The target is a NUDIX domain-containing protein from Flavobacteriaceae.

Target sequence: MKTVFFNNFPINLVTDVKYQSESHFFHSNDIDVLSIIDKMEQGSMEAVFLYNDDFNSLWQHFTSAFKIIEAGGGKVFNDKNEVLFIFRNDKWDLPKGKIEKGETIEETAIREVEEETGIEKLKISHQLQTTYHIYKHKKKYVLKVSYWFKMTSDFKGELFPQLEEGITKVVWLSDTETEKALQNTYKNIKLLF

Starting minibinder sequence: MDDDDDDYDDLALMLELLMAMQIQALEDAGTPEARREAPRLRRQLAFRIERRLRRRARRRARQ

Predicted complex (target, then binder):
Amino acid sequence: MKTVFFNNFPINLVTDVKYQSESHFFHSNDIDVLSIIDKMEQGSMEAVFLYNDDFNSLWQHFTSAFKIIEAGGGKVFNDKNEVLFIFRNDKWDLPKGKIEKGETIEETAIREVEEETGIEKLKISHQLQTTYHIYKHKKKYVLKVSYWFKMTSDFKGELFPQLEEGITKVVWLSDTETEKALQNTYKNIKLLF
Amino acid sequence: MDDDDDDYDDLALMLELLMAMQIQALEDAGTPEARREAPRLRRQLAFRIERRLRRRARRRARQ
């Protein structure tokens, strides 16, 4: 199963027919993907199951409907085991940004975390799960594929939110503060906790 | 190809200008508070300029 979020509503891509009892279950060959997204935007569907017995065919069909944007980001821990959060668009988020030509996705993740927060001395520990999010840009639907990395840093210097990207806060959050912040974030971000 | 790059550059340059003016006003004032704050803002301004120039260089390499 792979889950793609549109406005925090899940689109579940499944290969098991057991989901056919769900209220919005469609065989991928029988539907127009953008019509499904339009109905979700209008509020007539809150969760969707798209089925095919071949996952590669399902994924290729689904993704062909969108412009694909790849991004890299980080879940960054300090020596107190606090996590680096950004605040943007009135929501808590993790730092991430788009891949650039000639970069690996690891290089992108490090660069974007540094640029968005002013942090230094990042070290990647390992990759976390990939998240998928659809949004509307200039009347077109975009699928953002976000690659996440667990990172550490012992940086003790000043952090600077990247205001140019709409980031108004950059904060180390304890476990308790993280629990609260996750009440005002995206469902993709919750997957990383 | 992304119009957001032009909007980014315009906003970044405006923020840098405003910060430079703030630094100049602090240096002209010369109070103890200004003497502590101005070096901090100068370091932040240098970081912002370098970040913008790196972003611009990456954009050129894509073309």
């Amino acid at each position: 199963m792979k889950t793609v979020f549109f406005n925090n509503f899940p689109i579940n891509l499944v290969t098991d027919v057991k989901y056919q009892s769900e209220s919005h279950f469609f065989h991928s060959n029988d539907i127009d993907v953008l019509s499904i997204i339009d109905k979700m935007e209008q509020g007539s569907m809150e969760a969707v199951f798209l089925y095919n017995d071949d996952f590669n065919s399902l994924w290729q069909h689904f993704t062909s409907a969108f412009k694909i944007i790849e991004a890299g980001g980080g879940k960054v821990f300090n020596d107190k085991n606090e996590v680096l959060f950004i605040f943007r668009n009135d929501k808590w988020d993790l730092p991430k940004g788009k891949i650039e030509k000639g970069e690996t996705i690891e290089e992108t993740a490090i660069r974007e975390v540094e640029e968005e927060t002013g942090i230094e001395k990042l070290k990647i520990s390992h990759q976390l799960q990939t998240t998928y999010h659809i949004y509307k840009h200039k009347k077109k639907y975009v699928l953002k594929v976000s690659y996440w990395f667990k990172m550490t840093s012992d940086f003790k210097g000043e952090l600077f939110p990247q205001l140019e990207e709409g980031i108004t806060k950059v904060v180390w959050l304890s476990d308790t503060e993280t629990e609260k912040a996750l009440q005002n974030t995206y469902k993709n971000i919750k997957l990383l906790f | 190809m992304d119009d957001d790059d032009d909007d980014y550059d315009d906003l970044a340059l405006m923020l840098e200008l405003l910060m430079a003016m703030q630094i100049q006003a602090l240096e002209d004032a010369g109070t103890p508070e200004a003497r502590r704050e101005a070096p901090r803002l100068r370091r932040q301004l240098a970081f912002r300029i370098e970040r913008r120039l790196r972003r611009r260089a990456r954009r050129r390499a894509r073309q």

All structures and outcomes described here were predicted by computation, and none was measured in an experiment.

The first design, R51→Y + R58→Q, ranked far lower than the starting binder. In the binder's second helix, R51 had formed a salt bridge with the target's E164 and a hydrogen bond to the backbone of E115, while R58 had paired with the E115 side chain. The mutant could not be placed reliably on the target. Losing positive charge opposite these glutamates was a likely cause, though the two mutations could not be judged separately.

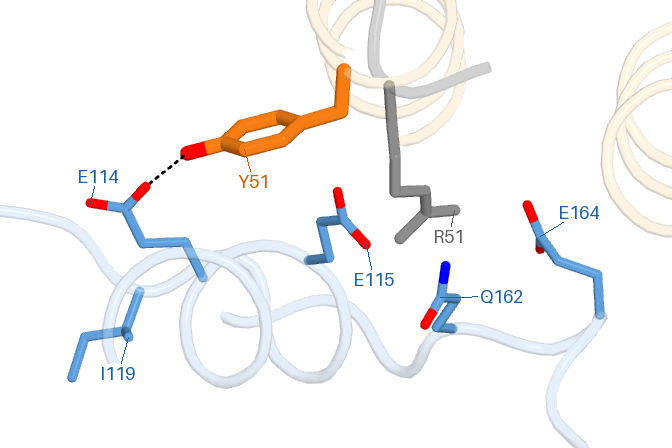
R51→Y near the target's E115, Q162 and E164, with the old side chain gray, the new one orange and target residues blue. Throughout, dashed lines are the polar contacts of just the one model drawn; the text follows the consensus of the predictions, so the two can differ.

With Q44→E + R55→K, predicted affinity rose. Both positions lay in the second helix. E44 rested against the target's F160, as the glutamine had. R55 had only grazed the target's E165, whereas K55 lay against E115 and formed a salt bridge with it. The binder's R43 also gained a salt bridge with the target's E158. The new charge pairs plausibly outweighed a close approach between the binder's E16 and the target's E164, and this design became the running best.

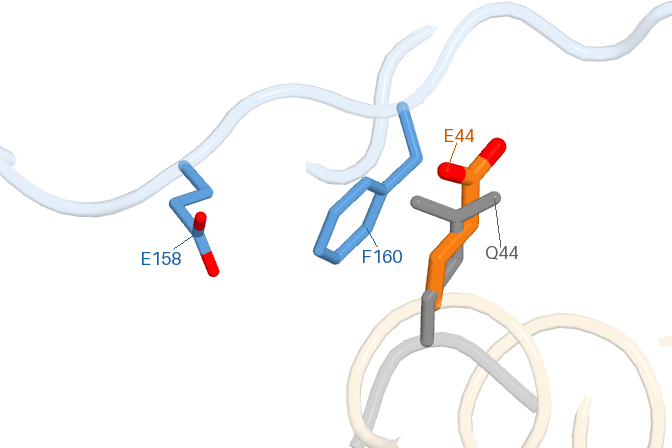
Q44→E beside the target's E158 and F160.

D10→R + R48→S ranked higher again and was carried forward. Position 10, in the first helix, had no lasting contact in either form. R48 had touched the target's L163, hydrogen-bonded to the backbone of P161 and paired with E164, while the serine made just a hydrogen bond to E164. The contacts did not explain the gain, but they showed that an interface arginine could be dispensable.

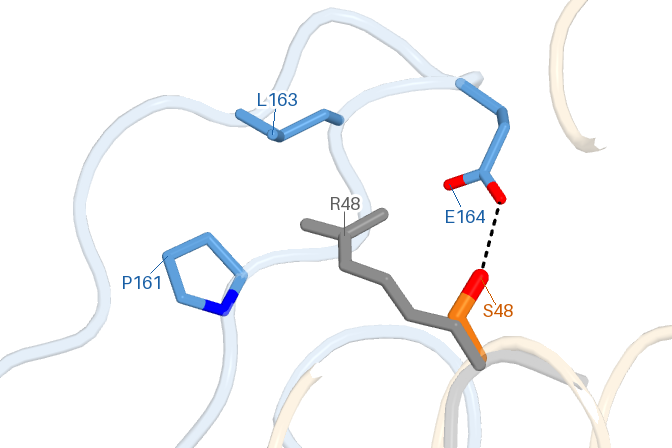
R48→S near the target's P161, L163 and E164.

D7→E + D9→L left the ranking about where it was. Neither position, near the binder's N-terminus, engaged the target steadily before or after. Elsewhere, the binder's K55 gained a salt bridge with the target's E100, and its D4 lost one with K138. The mutations were not kept.

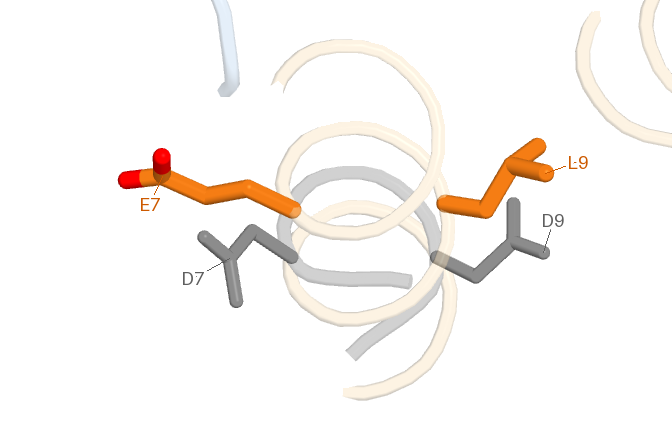
D7→E + D9→L, with no target residue close enough to be drawn.

Predicted affinity fell sharply with R58→I + R62→E. Near the end of the second helix, R58 had bridged the target's E100 and E115, despite lying close to the positive R111, and R62 had rested on K101. No dependable model of the complex emerged. Isoleucine could not pair with either glutamate, and an added acid may have been unwelcome so near them.

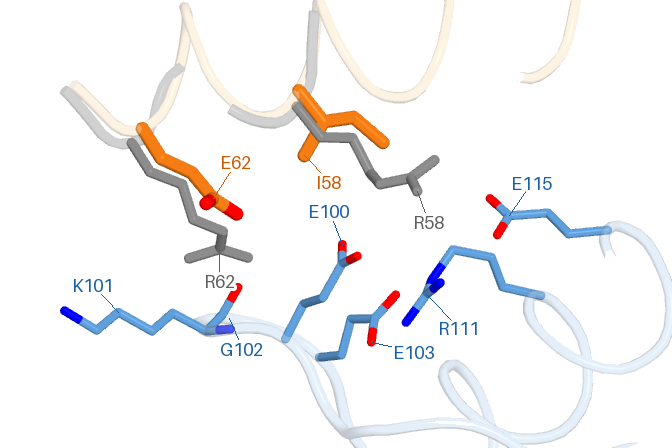
R58→I + R62→E laid onto the earlier design's pose, near the target's E100, K101, R111 and E115.

D9→L + A12→S ranked higher and became the running best. L9 again made no steady contact. In the first helix, A12 had simply sat against the target's E164, and serine kept that contact while donating a hydrogen bond to it. D9→L had already appeared in a design that brought no gain, with the same shifts at the binder's K55 and D4, so the small hydroxyl side chain was the likelier source of the improvement.

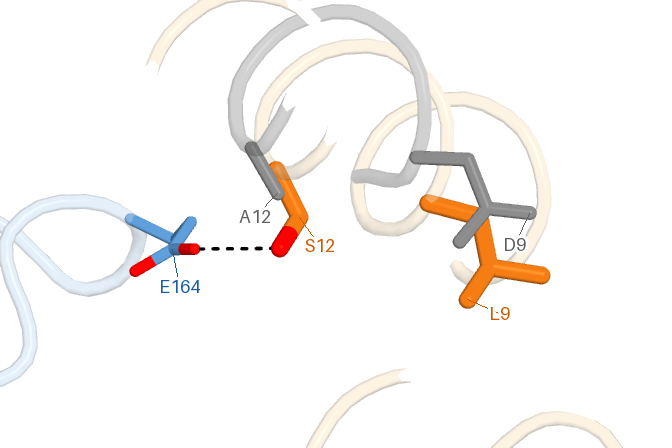
A12→S + D9→L, with the target's E164.

Predicted affinity rose with D4→E + D6→L + P39→A + R59→W. D4 had scarcely reached the target's K98, but the longer glutamate formed a salt bridge with it and a hydrogen bond to H137. In the second helix, W59 hydrogen-bonded to the target's E100, where the arginine had made no lasting contact. The binder's K55 moved from E100 back to E115, close to R111. Positions 6 and 39 stayed out of the interface, although alanine generally suits a helix better than proline does. No single mutation could be credited, and all four passed into the running best.

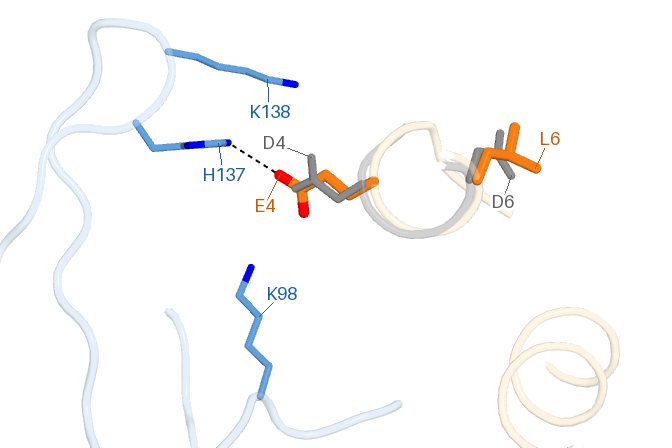
D4→E + D6→L near the target's K98, H137 and K138.

L11→W + F47→W made little difference to the ranking and was set aside. In the first helix, W11 lay against the target's E164 as the leucine had. In the second, W47 covered the target's G118 and F160 as the phenylalanine had. Both sites apparently had room for a larger ring, but the extra bulk found no new partner.

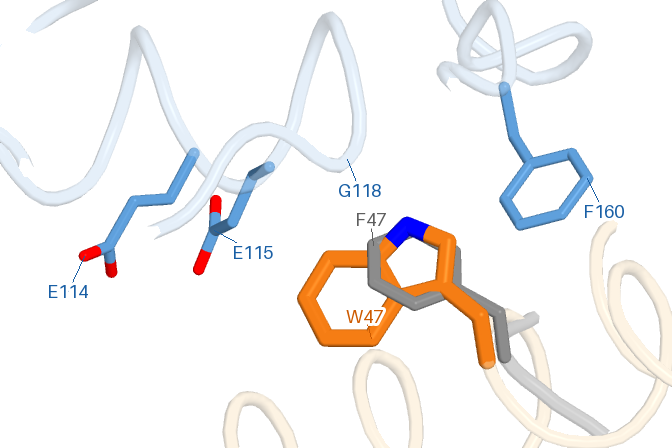
F47→W near the target's E114, E115, G118 and F160.

S12→R + L15→Y ranked far below the running best. R12 replaced the serine's hydrogen bond to the target's E164 with a salt bridge. One turn along the helix, L15 had touched both L163 and E164, whereas the tyrosine touched only L163. The binder's K55 also left E115 for E100. Two larger side chains may have disturbed the close fit around E164, at a cost that a favorable charge pair could not repay.

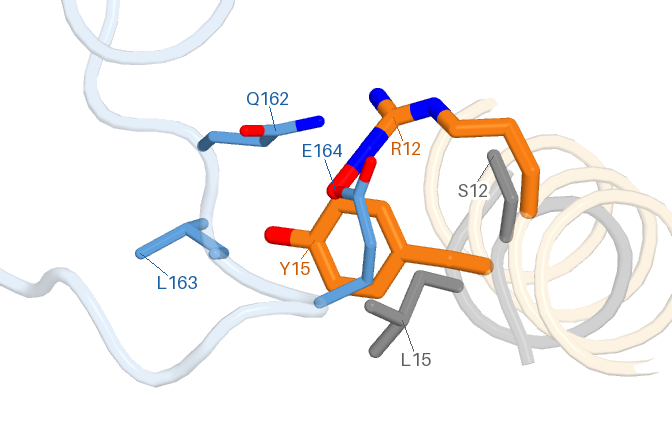
S12→R + L15→Y beside the target's Q162, L163 and E164.

For S12→A + L15→R + E44→F + R62→E, predicted affinity dropped steeply. A12 lost the hydrogen bond to the target's E164, and R15 lay against L163 and E164 without forming a salt bridge. F44 extended its contact from F160 to P161 and L163. E62 hydrogen-bonded to the backbone of the target's K101 but brought its negative charge near E100. The binder's Y8 and W59 also lost their hydrogen bonds to Q162 and E100, respectively. The wider hydrophobic contact at position 44 seemingly could not make up for these polar losses.

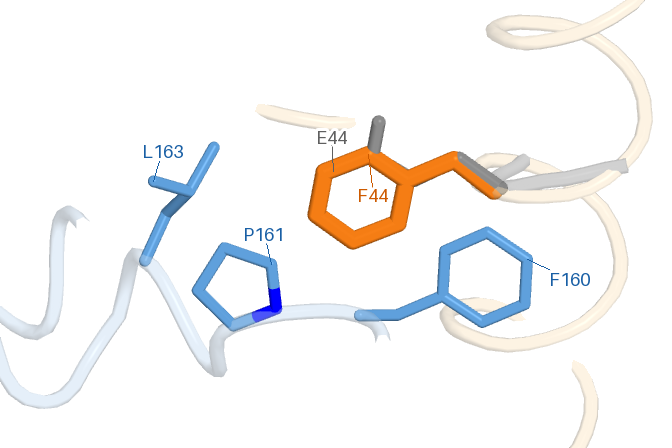
E44→F against the target's F160, P161 and L163.

A20→V + L53→E ranked about level with the running best and was not adopted. These positions, one in each helix, had no steady contact with the target in either design. The binder's R62 picked up a salt bridge with the target's E100, to no evident benefit.

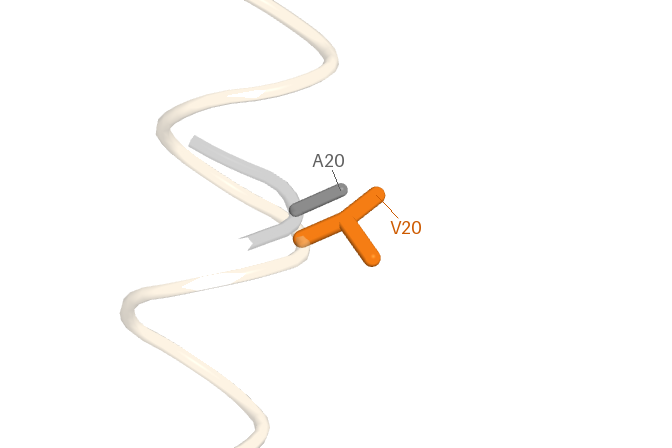
A20→V, with no target residue near enough to be shown.

A large fall in predicted affinity followed E44→R + R58→S, and the binder's position on the target became uncertain. E44 had lain on the target's F160, and R58 had spanned E100 and E115. Serine had neither the length nor the charge to do the same. As in the earlier designs that replaced R58, a second mutation shared the blame, but the recurrence pointed to this arginine as an anchor.

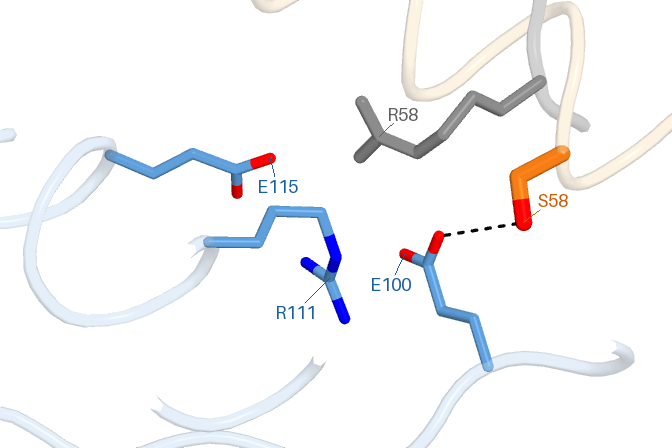
R58→S near the target's E100, R111 and E115.

Y8→K + E44→D ranked much lower. In the first helix, Y8 had hydrogen-bonded to the target's Q162 and lain against E164, and the lysine gave up both to pair with E165. D44 still touched F160 but sat close to the like-charged E158. The hydrogen bonds from the binder's E4 to H137 and from its S12 to E164 also disappeared, suggesting that the tyrosine had helped to seat the first helix.

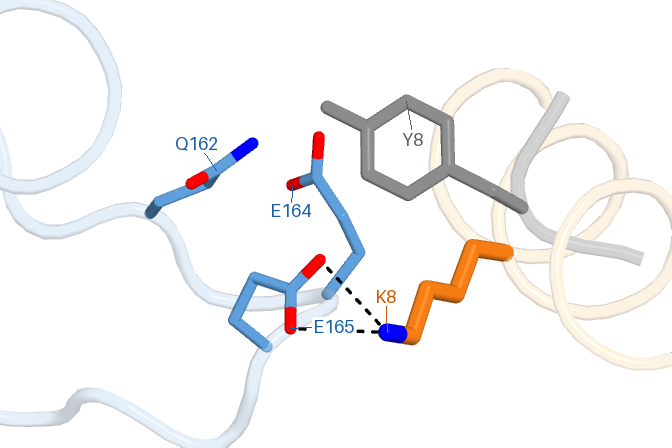
Y8→K near the target's Q162, E164 and E165.

With S12→G + R40→H + E44→D + R51→K, the ranking fell a long way, and no trustworthy arrangement of the complex was found. R40 had only brushed the target's E158, and E44 had rested on F160. Glycine removed the hydroxyl that bonded to E164 and may have loosened the first helix. Lysine kept the charge of R51 but lacked the branched guanidinium group that had probably let it link the target's E115 backbone to E164. Any of these changes could have contributed.

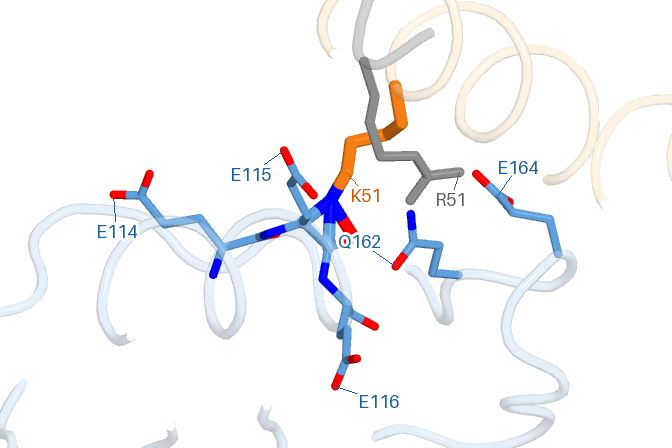
R51→K among the target's E114, E115, E116, Q162 and E164.

Y8→H + F47→L lowered predicted affinity greatly. H8 stayed against the target's E164 but hydrogen-bonded to E165 in place of Q162. As in the design with lysine there, the binder's E4 and S12 lost their hydrogen bonds. L47 touched the target's F160 but no longer reached G118. Since the design with tryptophan at position 47 had held its rank, a broad aromatic face seemed to suit the surface left open by that glycine.

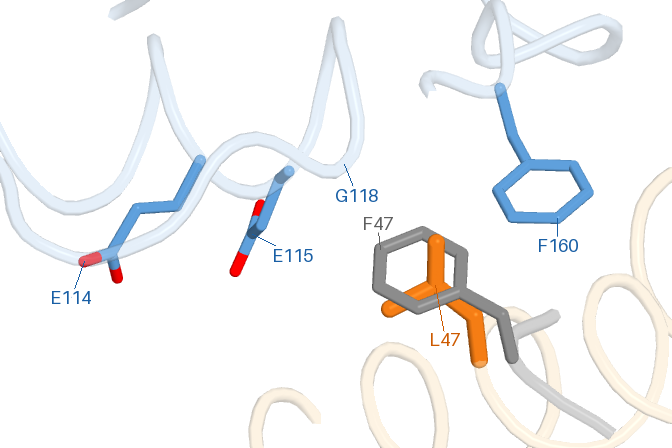
F47→L near the target's E114, E115, G118 and F160.

Y8→L + L15→R + K55→Y + R58→K ranked far lower than the running best. L8 touched the target's E164 and E165 but could not hydrogen-bond to Q162, and R15 again lay on L163 and E164 without a salt bridge. Y55 gave up the pairing with E115 and only skimmed E100. K58 turned to the target's E103, leaving E100 and E115, and the binder's W59 lost its bond to E100. Keeping a positive charge at position 58 had not preserved the network around these glutamates.

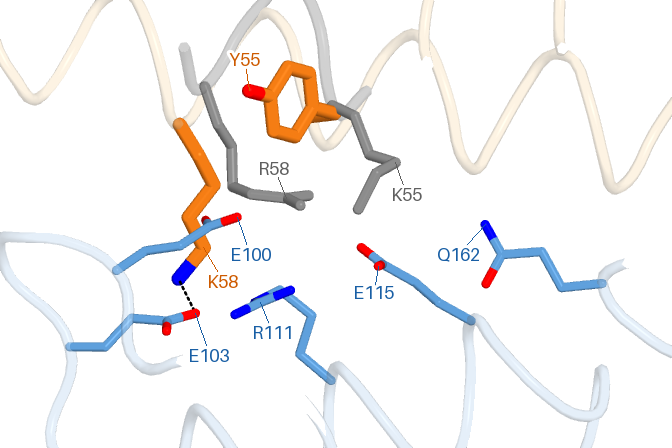
R58→K + K55→Y near the target's E100, E103, R111, E115 and Q162.

The best design overall carried D4→E + D6→L + D9→L + D10→R + A12→S + P39→A + Q44→E + R48→S + R55→K + R59→W. It ranked far higher than the starting binder, and its interface was predicted with confidence, although S48 was no longer among its steady contacts.

Final sequence: MDDEDLDYLRLSLMLELLMAMQIQALEDAGTPEARREAARLRRELAFSIERRLRKRARWRARQ

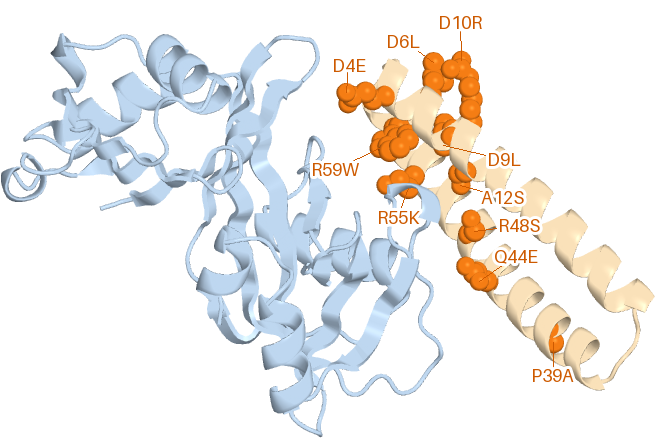
The whole final complex, with the target pale blue, the binder pale orange and side chains that differ from the start as orange spheres.

Against this largely acidic site, the predictions favored precisely placed positive charges along the binder's second helix: arginine at 51 to link the target's E115 and E164, arginine at 58 to span E100 and E115, and lysine at 55 beside E115. They also favored an aromatic ring at 47 over the target's G118 and F160. In the first helix, the preferred set was tyrosine at 8 for the target's Q162, a small hydrogen-bond donor at 12 for E164, and leucine at 15 against L163 and E164. At the edges, the best design used E4 for the target's K98 and H137, R43 for E158, E44 against F160 and W59 for E100.

The predictions disfavored designs that replaced the binder's Y8, L15, R51 or R58, shrank F47, reversed the charge at 62, or substituted S12 or E44 once these were in place. Because those mutations always came in combination, their individual costs remained uncertain. Even so, new salt bridges did not rescue designs that lost the fit around the target's Q162 and E164, and mutations confined to positions outside the interface changed little.